The surface this binder covers is made of strands, loops and short helical turns, with hydrophobic side chains and exposed backbone lying among charged residues. It belongs to the head decoration protein from the Yersinia pseudotuberculosis complex.

Target sequence: MATYTEPKHIGDLLLVEVKPGWTKDRGTVVAGLNLILGTVLARVAGKYQPLDVSGISSAKKAIGILAHNIDTTNGERPAVIIARGAAVFTSALTWPTGITEAQKSTALTELETLGIITREAI

The starting design is a helical minibinder of 94 residues: SVLSAEELRRLLRRLRREFYDFLLEEYMNGEYDEDDPELNEIYRSYNRASIAYERARERGERALRRFFSSPRMSREVQETYRRFLRYRERRRRR

This is the structural model for those sequences.
Amino acid sequence: MATYTEPKHIGDLLLVEVKPGWTKDRGTVVAGLNLILGTVLARVAGKYQPLDVSGISSAKKAIGILAHNIDTTNGERPAVIIARGAAVFTSALTWPTGITEAQKSTALTELETLGIITREAI
Amino acid sequence: SVLSAEELRRLLRRLRREFYDFLLEEYMNGEYDEDDPELNEIYRSYNRASIAYERARERGERALRRFFSSPRMSREVQETYRRFLRYRERRRRR
Repeated sequence: MATYTEPKHIGDLLLVEVKPGWTKDRGTVVAGLNLILGTVLARVAGKYQPLDVSGISSAKKAIGILAHNIDTTNGERPAVIIARGAAVFTSALTWPTGITEAQKSTALTELETLGIITREAI
Repeated sequence: SVLSAEELRRLLRRLRREFYDFLLEEYMNGEYDEDDPELNEIYRSYNRASIAYERARERGERALRRFFSSPRMSREVQETYRRFLRYRERRRRR
């Protein structure tokens, strides 16, 4: 069976951040979710949700990365987002089920235009 | 005083985890002070090491071996970690 895995830390995702107060944003994650650190996010009507590559308009645009675990099962909650000026480990990103490699490439390009670049862990 | 390559790799990862956890907590609690000169010096020192590591990774395995074998980098990362630990302890003793 799977071994016990230590909880992820933001340092497992974030390799470089340009400026702590600038790289991060605060925002609201919609209700009904249980998300982990590293989830690639979209922003719809001002609130954050997981990237939805089957969605319409803003729901399929990558605009940030969740900086910590969050559980919104009982209602929307504030969260911290890596929004700009960072290098992150590609292997620490969490993608929606069924995403294709082409869709990942598009999302990574969208993140790069915000100043979020990706690197491989070694 | 100079760390082995494996020791430096472990220390750099530990420093990244602990320091970024600390910064995230301060940000979430509304206590991150962008004008704190001691914190900013720790941050600049860490960021110098972090950027050097990232660039070595991009250049490949030989560059990474040089990075992790560097006595200068070993001293810088150890000093950064010691300064961070002292800083964090002072912040938590209130």

The binder's first helix runs past target Ile10, Gly11, Lys24 and Val80. Its second follows the target from Leu15 to Pro20 and meets Arg119, while its third reaches target Ile122. All structures and effects on binding here are computed, not measured. Each candidate is built from, and compared with, the best design so far, called the current lead. Edits always refer to binder residues.

Does Leu23→Phe + Met28→Phe + Leu64→Phe reduce binding to the target?

Result: Yes, it sharply reduces predicted binding. Binder residue 23 now only grazes target Pro20, residue 28 keeps target Val80 but loses His68, and residue 64 lets go of target Ile122. The larger rings give less packing, though no single edit can be blamed.

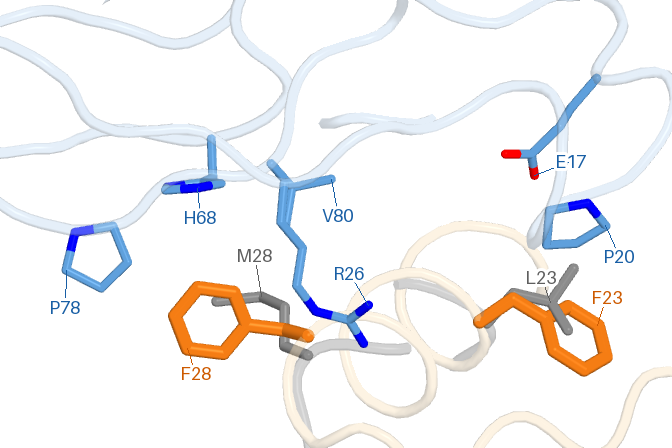
Met28→Phe and Leu23→Phe near target Pro20, His68 and Val80, with old side chains in gray, new ones in orange and target residues in blue. The close-ups each come from a single predicted structure, whose polar contacts are dashed; the text follows the consensus of the predictions, so the two can differ.

Is the Leu24→Tyr candidate worse at binding the target than the current lead?

Result: Yes, it is predicted to be far worse. On the binder's first helix, Leu24 rests against target Ile10, Lys24 and Val80. Tyrosine trades Lys24 for target His68, while binder Arg16 and Tyr20 lose their packing against target Gly11. The bigger side chain may disturb how the helix sits.

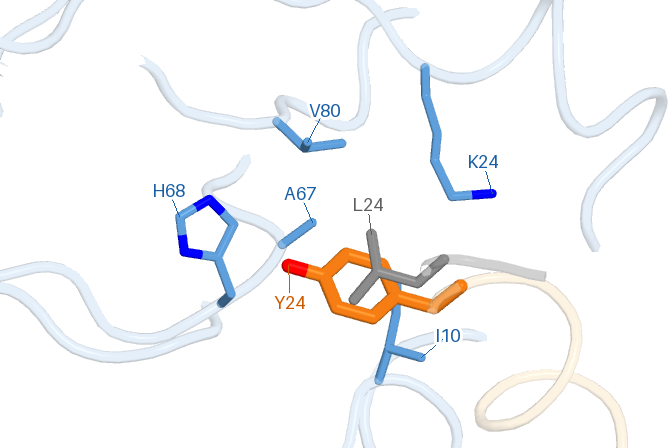
Leu24→Tyr among target Ile10, Lys24, His68 and Val80.

Would Leu24→Val leave the binder holding the target any differently from the current lead?

Result: Yes, much more weakly, by prediction. No reliable bound arrangement emerges, so there are no new contacts to interpret. Valine is shorter than leucine and less comfortable in a helix, and either property could matter.

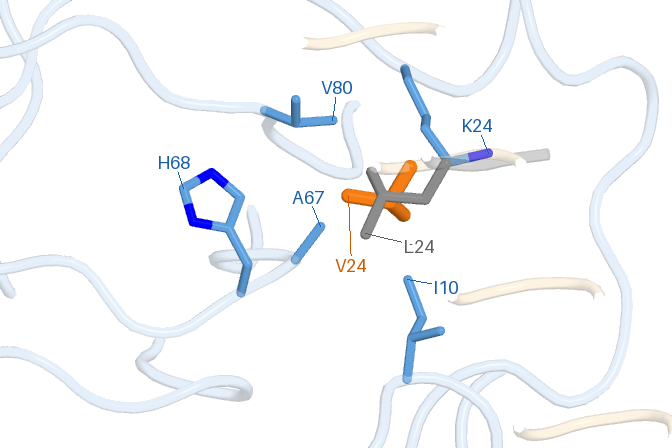
Leu24→Val with target Ile10, Lys24 and Val80.

Judge the Arg57→Gln candidate: does binding to the target drop?

Result: No, predicted binding climbs, and this becomes the current lead. From the second helix, glutamine keeps arginine's hydrogen bond to the backbone of target Glu120 and its packing against Ile122. Binder Arg9 also reaches Ile122, while binder Ser50 loses a hydrogen bond to the backbone of target Leu15. These contacts hardly explain the gain, but removing a positive charge near target Arg119 may help.

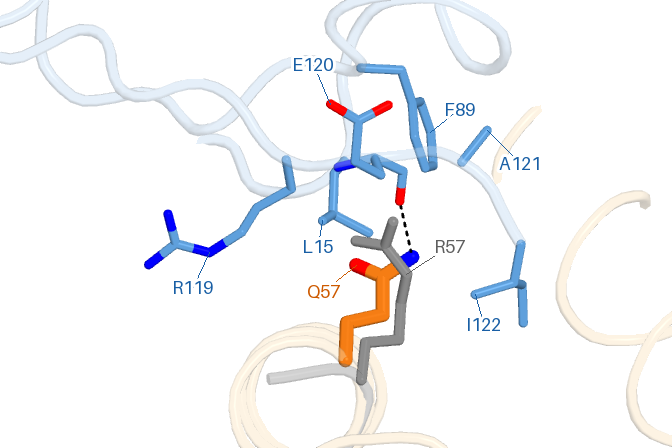
Arg57→Gln beside target Arg119, Glu120 and Ile122.

Does Ile51→Leu + Tyr53→His + Glu54→Arg weaken binding?

Result: Yes, it weakens modelled binding. Binder residue 54 had formed a salt bridge with target Arg119 and now sets a like charge beside it. Binder His53 loses tyrosine's packing against target Leu15 and only brushes Ile122, and binder Leu51 makes no lasting contact. Repulsion and lost hydrophobic cover are both plausible causes.

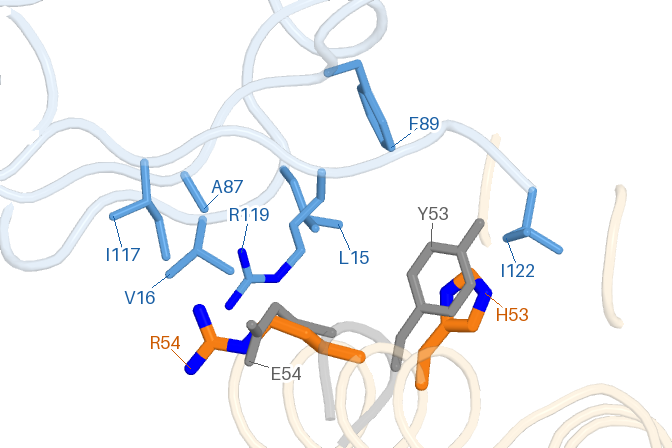
Glu54→Arg and Tyr53→His near target Leu15, Arg119 and Ile122.

Is Tyr27→Phe + Ile51→Gln + Glu54→Tyr a poorer binder than the current lead?

Result: Yes, it is computed to be poorer. Binder Phe27 still lies against target Lys24, Arg26 and Val80, but has no hydroxyl to bond to the Lys24 backbone. Binder Tyr54 replaces the salt bridge to target Arg119 with a hydrogen bond, and neither it nor binder Gln51 holds target Val16. Any of these losses could contribute.

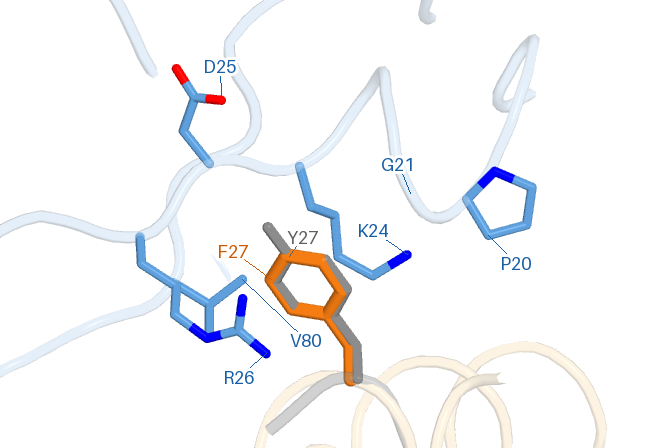
Tyr27→Phe alongside target Lys24, Arg26 and Val80.

Would Leu24→Phe make the design bind any differently?

Result: Yes, it is expected to bind far more weakly. The ring keeps leucine's partners and adds target Ala67 and His68. However, binder Met28 loses His68, and binder Tyr43 loses its hydrogen bond to the backbone of target Val18. Since tyrosine and valine also fare badly, the site appears to select for leucine's size and shape.

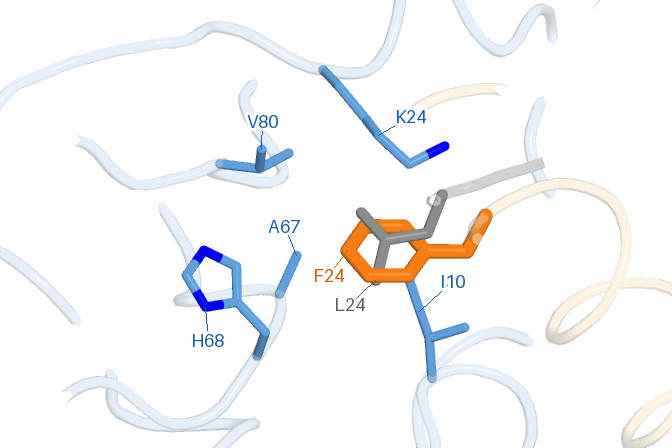
Leu24→Phe among target Ile10, Lys24, Ala67, His68 and Val80.

Consider Arg17→Lys + Glu34→Gln + Glu58→Tyr: does binding drop?

Result: Yes, predicted binding drops. Binder Arg17 forms salt bridges with target Glu6 and Asp12, whereas lysine keeps only Asp12. In the binder's loop, Gln34 gives up a faint contact with target Lys19, while binder Tyr58 settles against target Arg119. Reduced charge pairing may be the cost, but the edits are not tested separately.

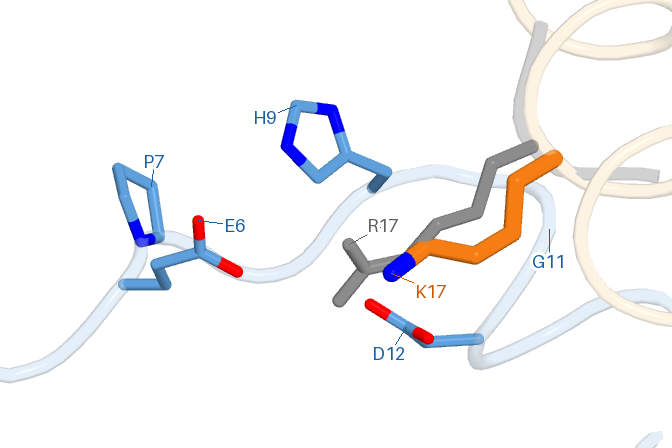
Arg17→Lys near target Glu6, His9 and Asp12.

Does Tyr20→His reduce binding to the target?

Result: No, computed binding holds, and the current lead stays. Both rings lie against target Gly11, Leu14 and Glu17. Histidine exchanges a hydrogen bond to the Glu17 backbone for bonds to the backbone of target Leu14 and Leu15, apparently an even trade.

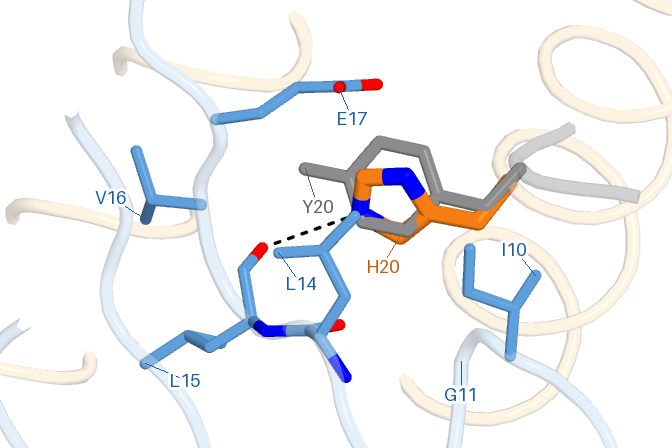
Tyr20→His with target Gly11, Leu14, Leu15 and Glu17.

Is the Ser50→Asp candidate worse at binding than the current lead?

Result: Yes, far worse in the prediction. On the second helix, serine just brushes target Leu15 and Val16, and aspartate only Leu15. A helical turn away, binder Glu54 loses its packing against target Leu15 and Arg119. A larger group that is costly to strip of water probably suits this hydrophobic spot poorly.

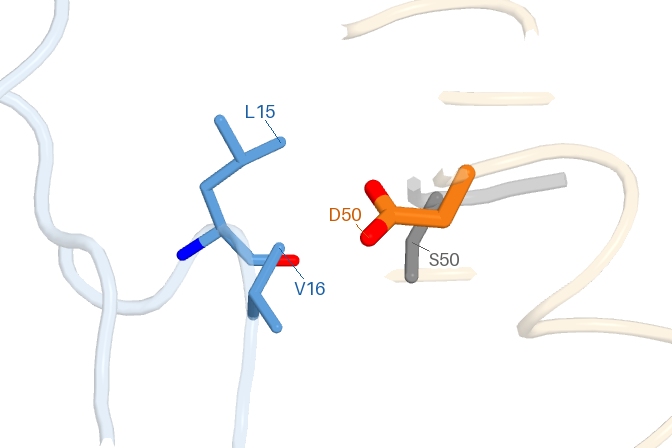
Ser50→Asp beside target Leu15 and Val16.

Would Ser50→Gln change how tightly the target is held?

Result: Yes, the modelled hold is much weaker. Glutamine makes only glancing contact with target Leu15, while binder Arg9 and Arg16 lose packing against target Ile122 and Gly11, respectively. Because glutamine is neutral, size or polarity seems a better explanation at this position than charge alone.

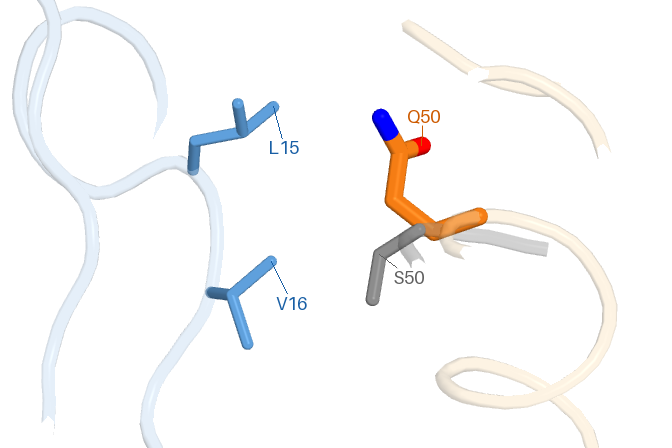
Ser50→Gln beside target Leu15 and Val16.

Judge Arg9→Asn + Tyr27→Ile + Tyr32→Leu: does binding fall?

Result: Yes, it is predicted to fall. Binder Asn9 no longer reaches target Ile122, and binder Leu32 only skims target Pro20, where tyrosine had rested. Binder Ile27 retains packing but loses the hydrogen bond to the backbone of target Lys24. Phenylalanine loses that bond too, hinting that the hydroxyl matters, although both edits come with others.

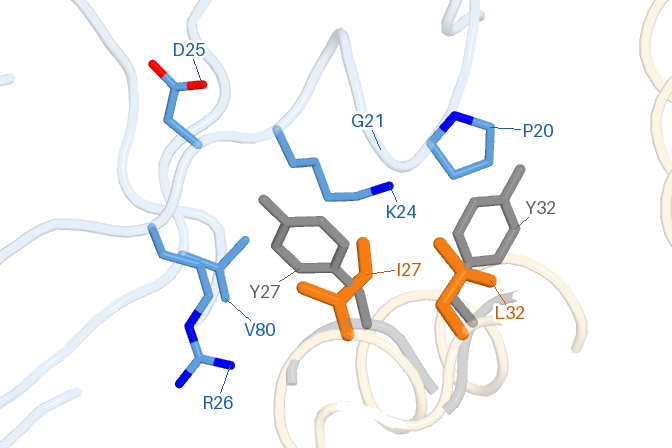
Tyr27→Ile and Tyr32→Leu near target Pro20, Lys24 and Arg26.

Does Tyr20→Asn + Ser50→Ala + Glu54→Met reduce binding?

Result: No, it increases predicted binding, and all three edits join Gln57 in the current lead. Binder Ala50 nestles against target Leu15, and binder Met54 covers Leu15 and target Arg119 without the former salt bridge. Binder Asn20 makes only faint contacts where tyrosine had packed, while binder Tyr43 and Tyr46 gain hydrogen bonds to the target backbone at Lys19 and Leu15, respectively. A more hydrophobic setting for Leu15 may account for the gain.

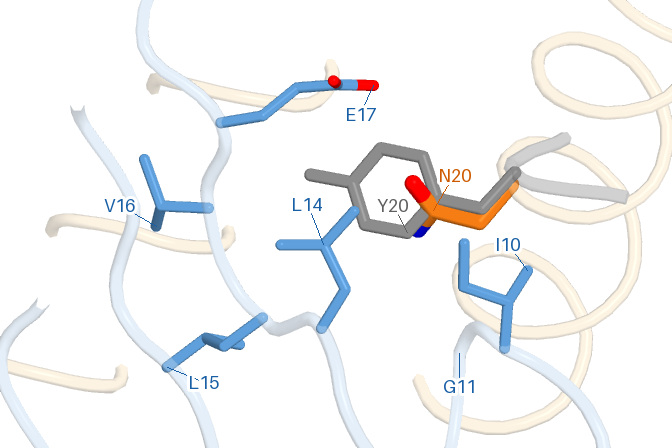
Tyr20→Asn with target Ile10, Gly11, Leu14 and Glu17.

Is Arg17→Asp + Asn20→Lys + Asp21→Thr worse at binding than the current lead?

Result: No, it is computed to be equivalent, and is not carried forward. Binder Asp17 puts a like charge near target Asp12 in place of a salt bridge, and binder Thr21 loses the hydrogen bond to target His9. Binder Lys20 may compensate by pairing with target Glu17 and lying along Ile10 and Leu14.

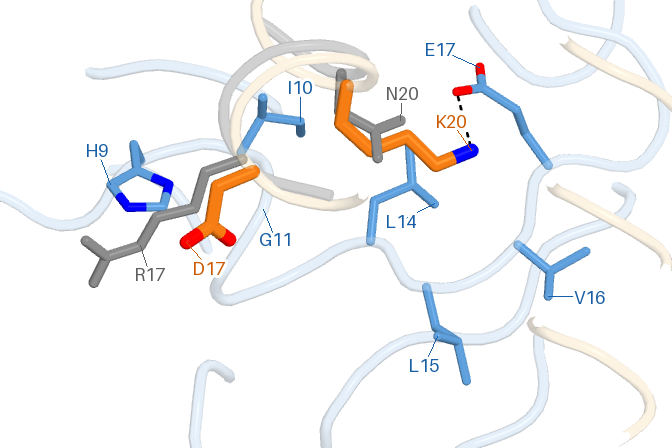
Asn20→Lys and Arg17→Asp near target His9, Ile10, Leu14 and Glu17.

Would Arg16→Phe + Leu23→Asp + Gln57→Glu leave binding any different?

Result: Yes, it is expected to be far weaker. Binder Phe16 still meets target Leu15 and Phe89, but cannot supply arginine's hydrogen bond to the backbone of target Gly11. Binder Asp23 pairs with target Lys24 yet sits near the like charge of target Glu17. Binder Glu57 loses the bond to the backbone of target Glu120, so each edit is a possible cause.

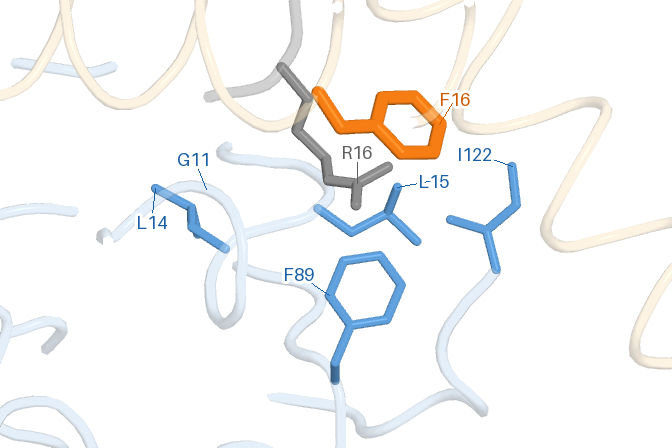
Arg16→Phe among target Gly11, Leu15, Phe89 and Ile122.

Take Arg16→Ser + Met28→Gln + Gln57→Phe: does binding drop?

Result: Yes, modelled binding drops steeply. Binder Ser16 scarcely reaches target Gly11 and Leu15 and loses Phe89. Binder Gln28 meets target Val80 instead of His68, and binder Phe57 touches target Glu120 without bonding to it. The hydrogen bonds to the Gly11 and Glu120 backbone again vanish together, suggesting that one or both matter.

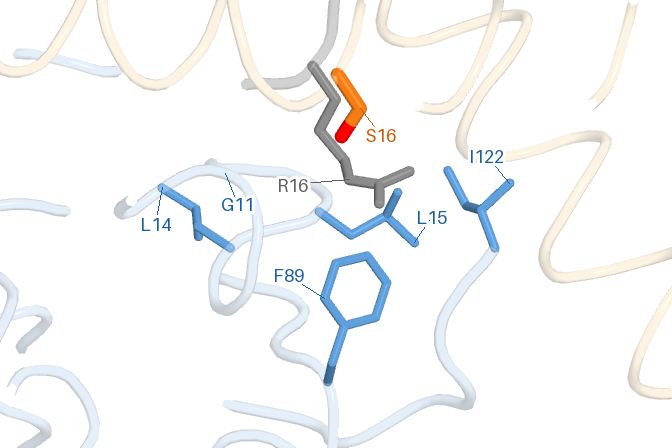
Arg16→Ser among target Gly11, Leu14, Leu15 and Phe89.

Does Leu8→Asn reduce binding to the target?

Result: No, predicted binding holds, and the current lead is kept. Neither side chain has a lasting target contact from this spot early in the first helix, which probably explains the indifference.

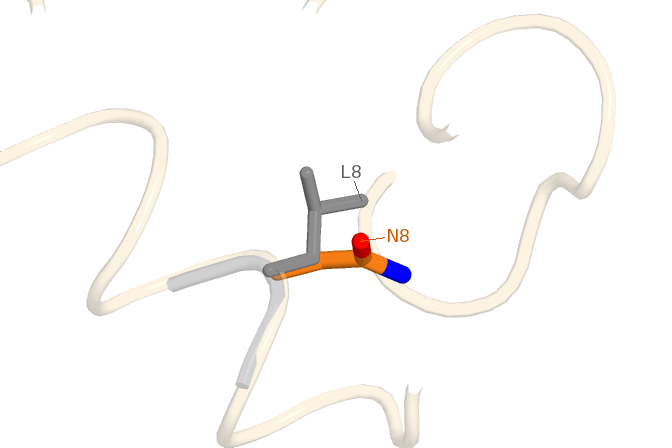
Leu8→Asn, with no target residue near enough to be drawn.

Is the Asn20→Tyr candidate worse at binding than the current lead?

Result: No, it is predicted to be about equal, so asparagine stays. Tyrosine restores packing against target Gly11, Leu14 and Glu17 and bonds to the target backbone at Leu15 and Glu17, while binder Ala50 and Ile51 lose packing against target Leu15 and Val16. This reversal suggests that the earlier gain comes from Ser50→Ala, Glu54→Met or both.

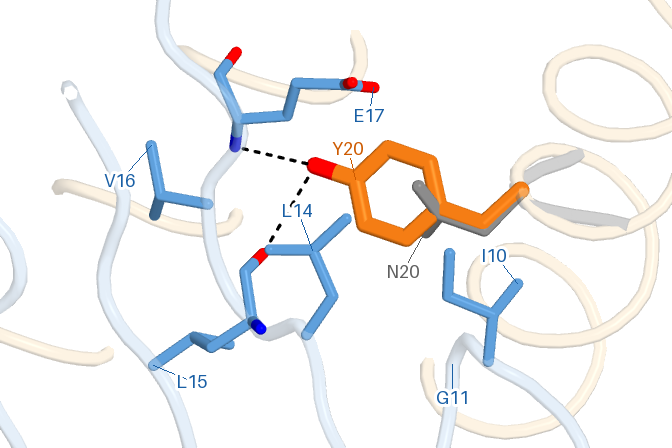
Asn20→Tyr with target Gly11, Leu14, Leu15 and Glu17.

The best design overall carries Tyr20→Asn + Ser50→Ala + Glu54→Met + Arg57→Gln and is predicted to bind far better than the start.

Its sequence: SVLSAEELRRLLRRLRREFNDFLLEEYMNGEYDEDDPELNEIYRSYNRAAIAYMRAQERGERALRRFFSSPRMSREVQETYRRFLRYRERRRRR

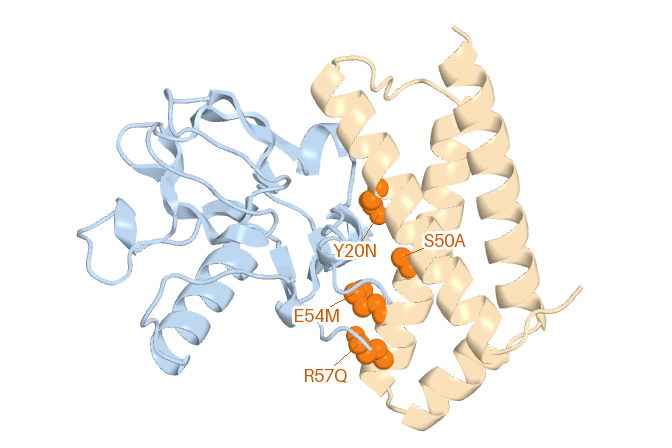
The whole final complex, with the target in pale blue, the binder in pale orange and side chains that differ from the start as orange spheres.

What, then, does this target want from a binder? On the first helix, the predictions favor leucine at position 24, fitted against target Ile10, Lys24 and Val80. Less directly, through combined edits, they favor binder Arg16 and Tyr27, which unite packing with hydrogen bonds to the target backbone at Gly11 and Lys24. Binder position 20 accepts varied side chains.

On the second helix, they favor a small residue at 50 and nonpolar cover for target Leu15, supplied together by binder Ala50 and Met54, along with neutral glutamine at 57 to bond to the backbone of target Glu120. Binder Tyr43, Tyr46 and Asn47 also bond to the target backbone between Leu15 and Lys19, though no edit tests them.

The predictions weigh most clearly against aromatic rings or valine at binder position 24 and larger polar side chains at 50. More tentatively, they discourage placing positive charge beside target Arg119 and giving up the hydrogen bonds that binder positions 16, 27 and 57 make to the target's backbone.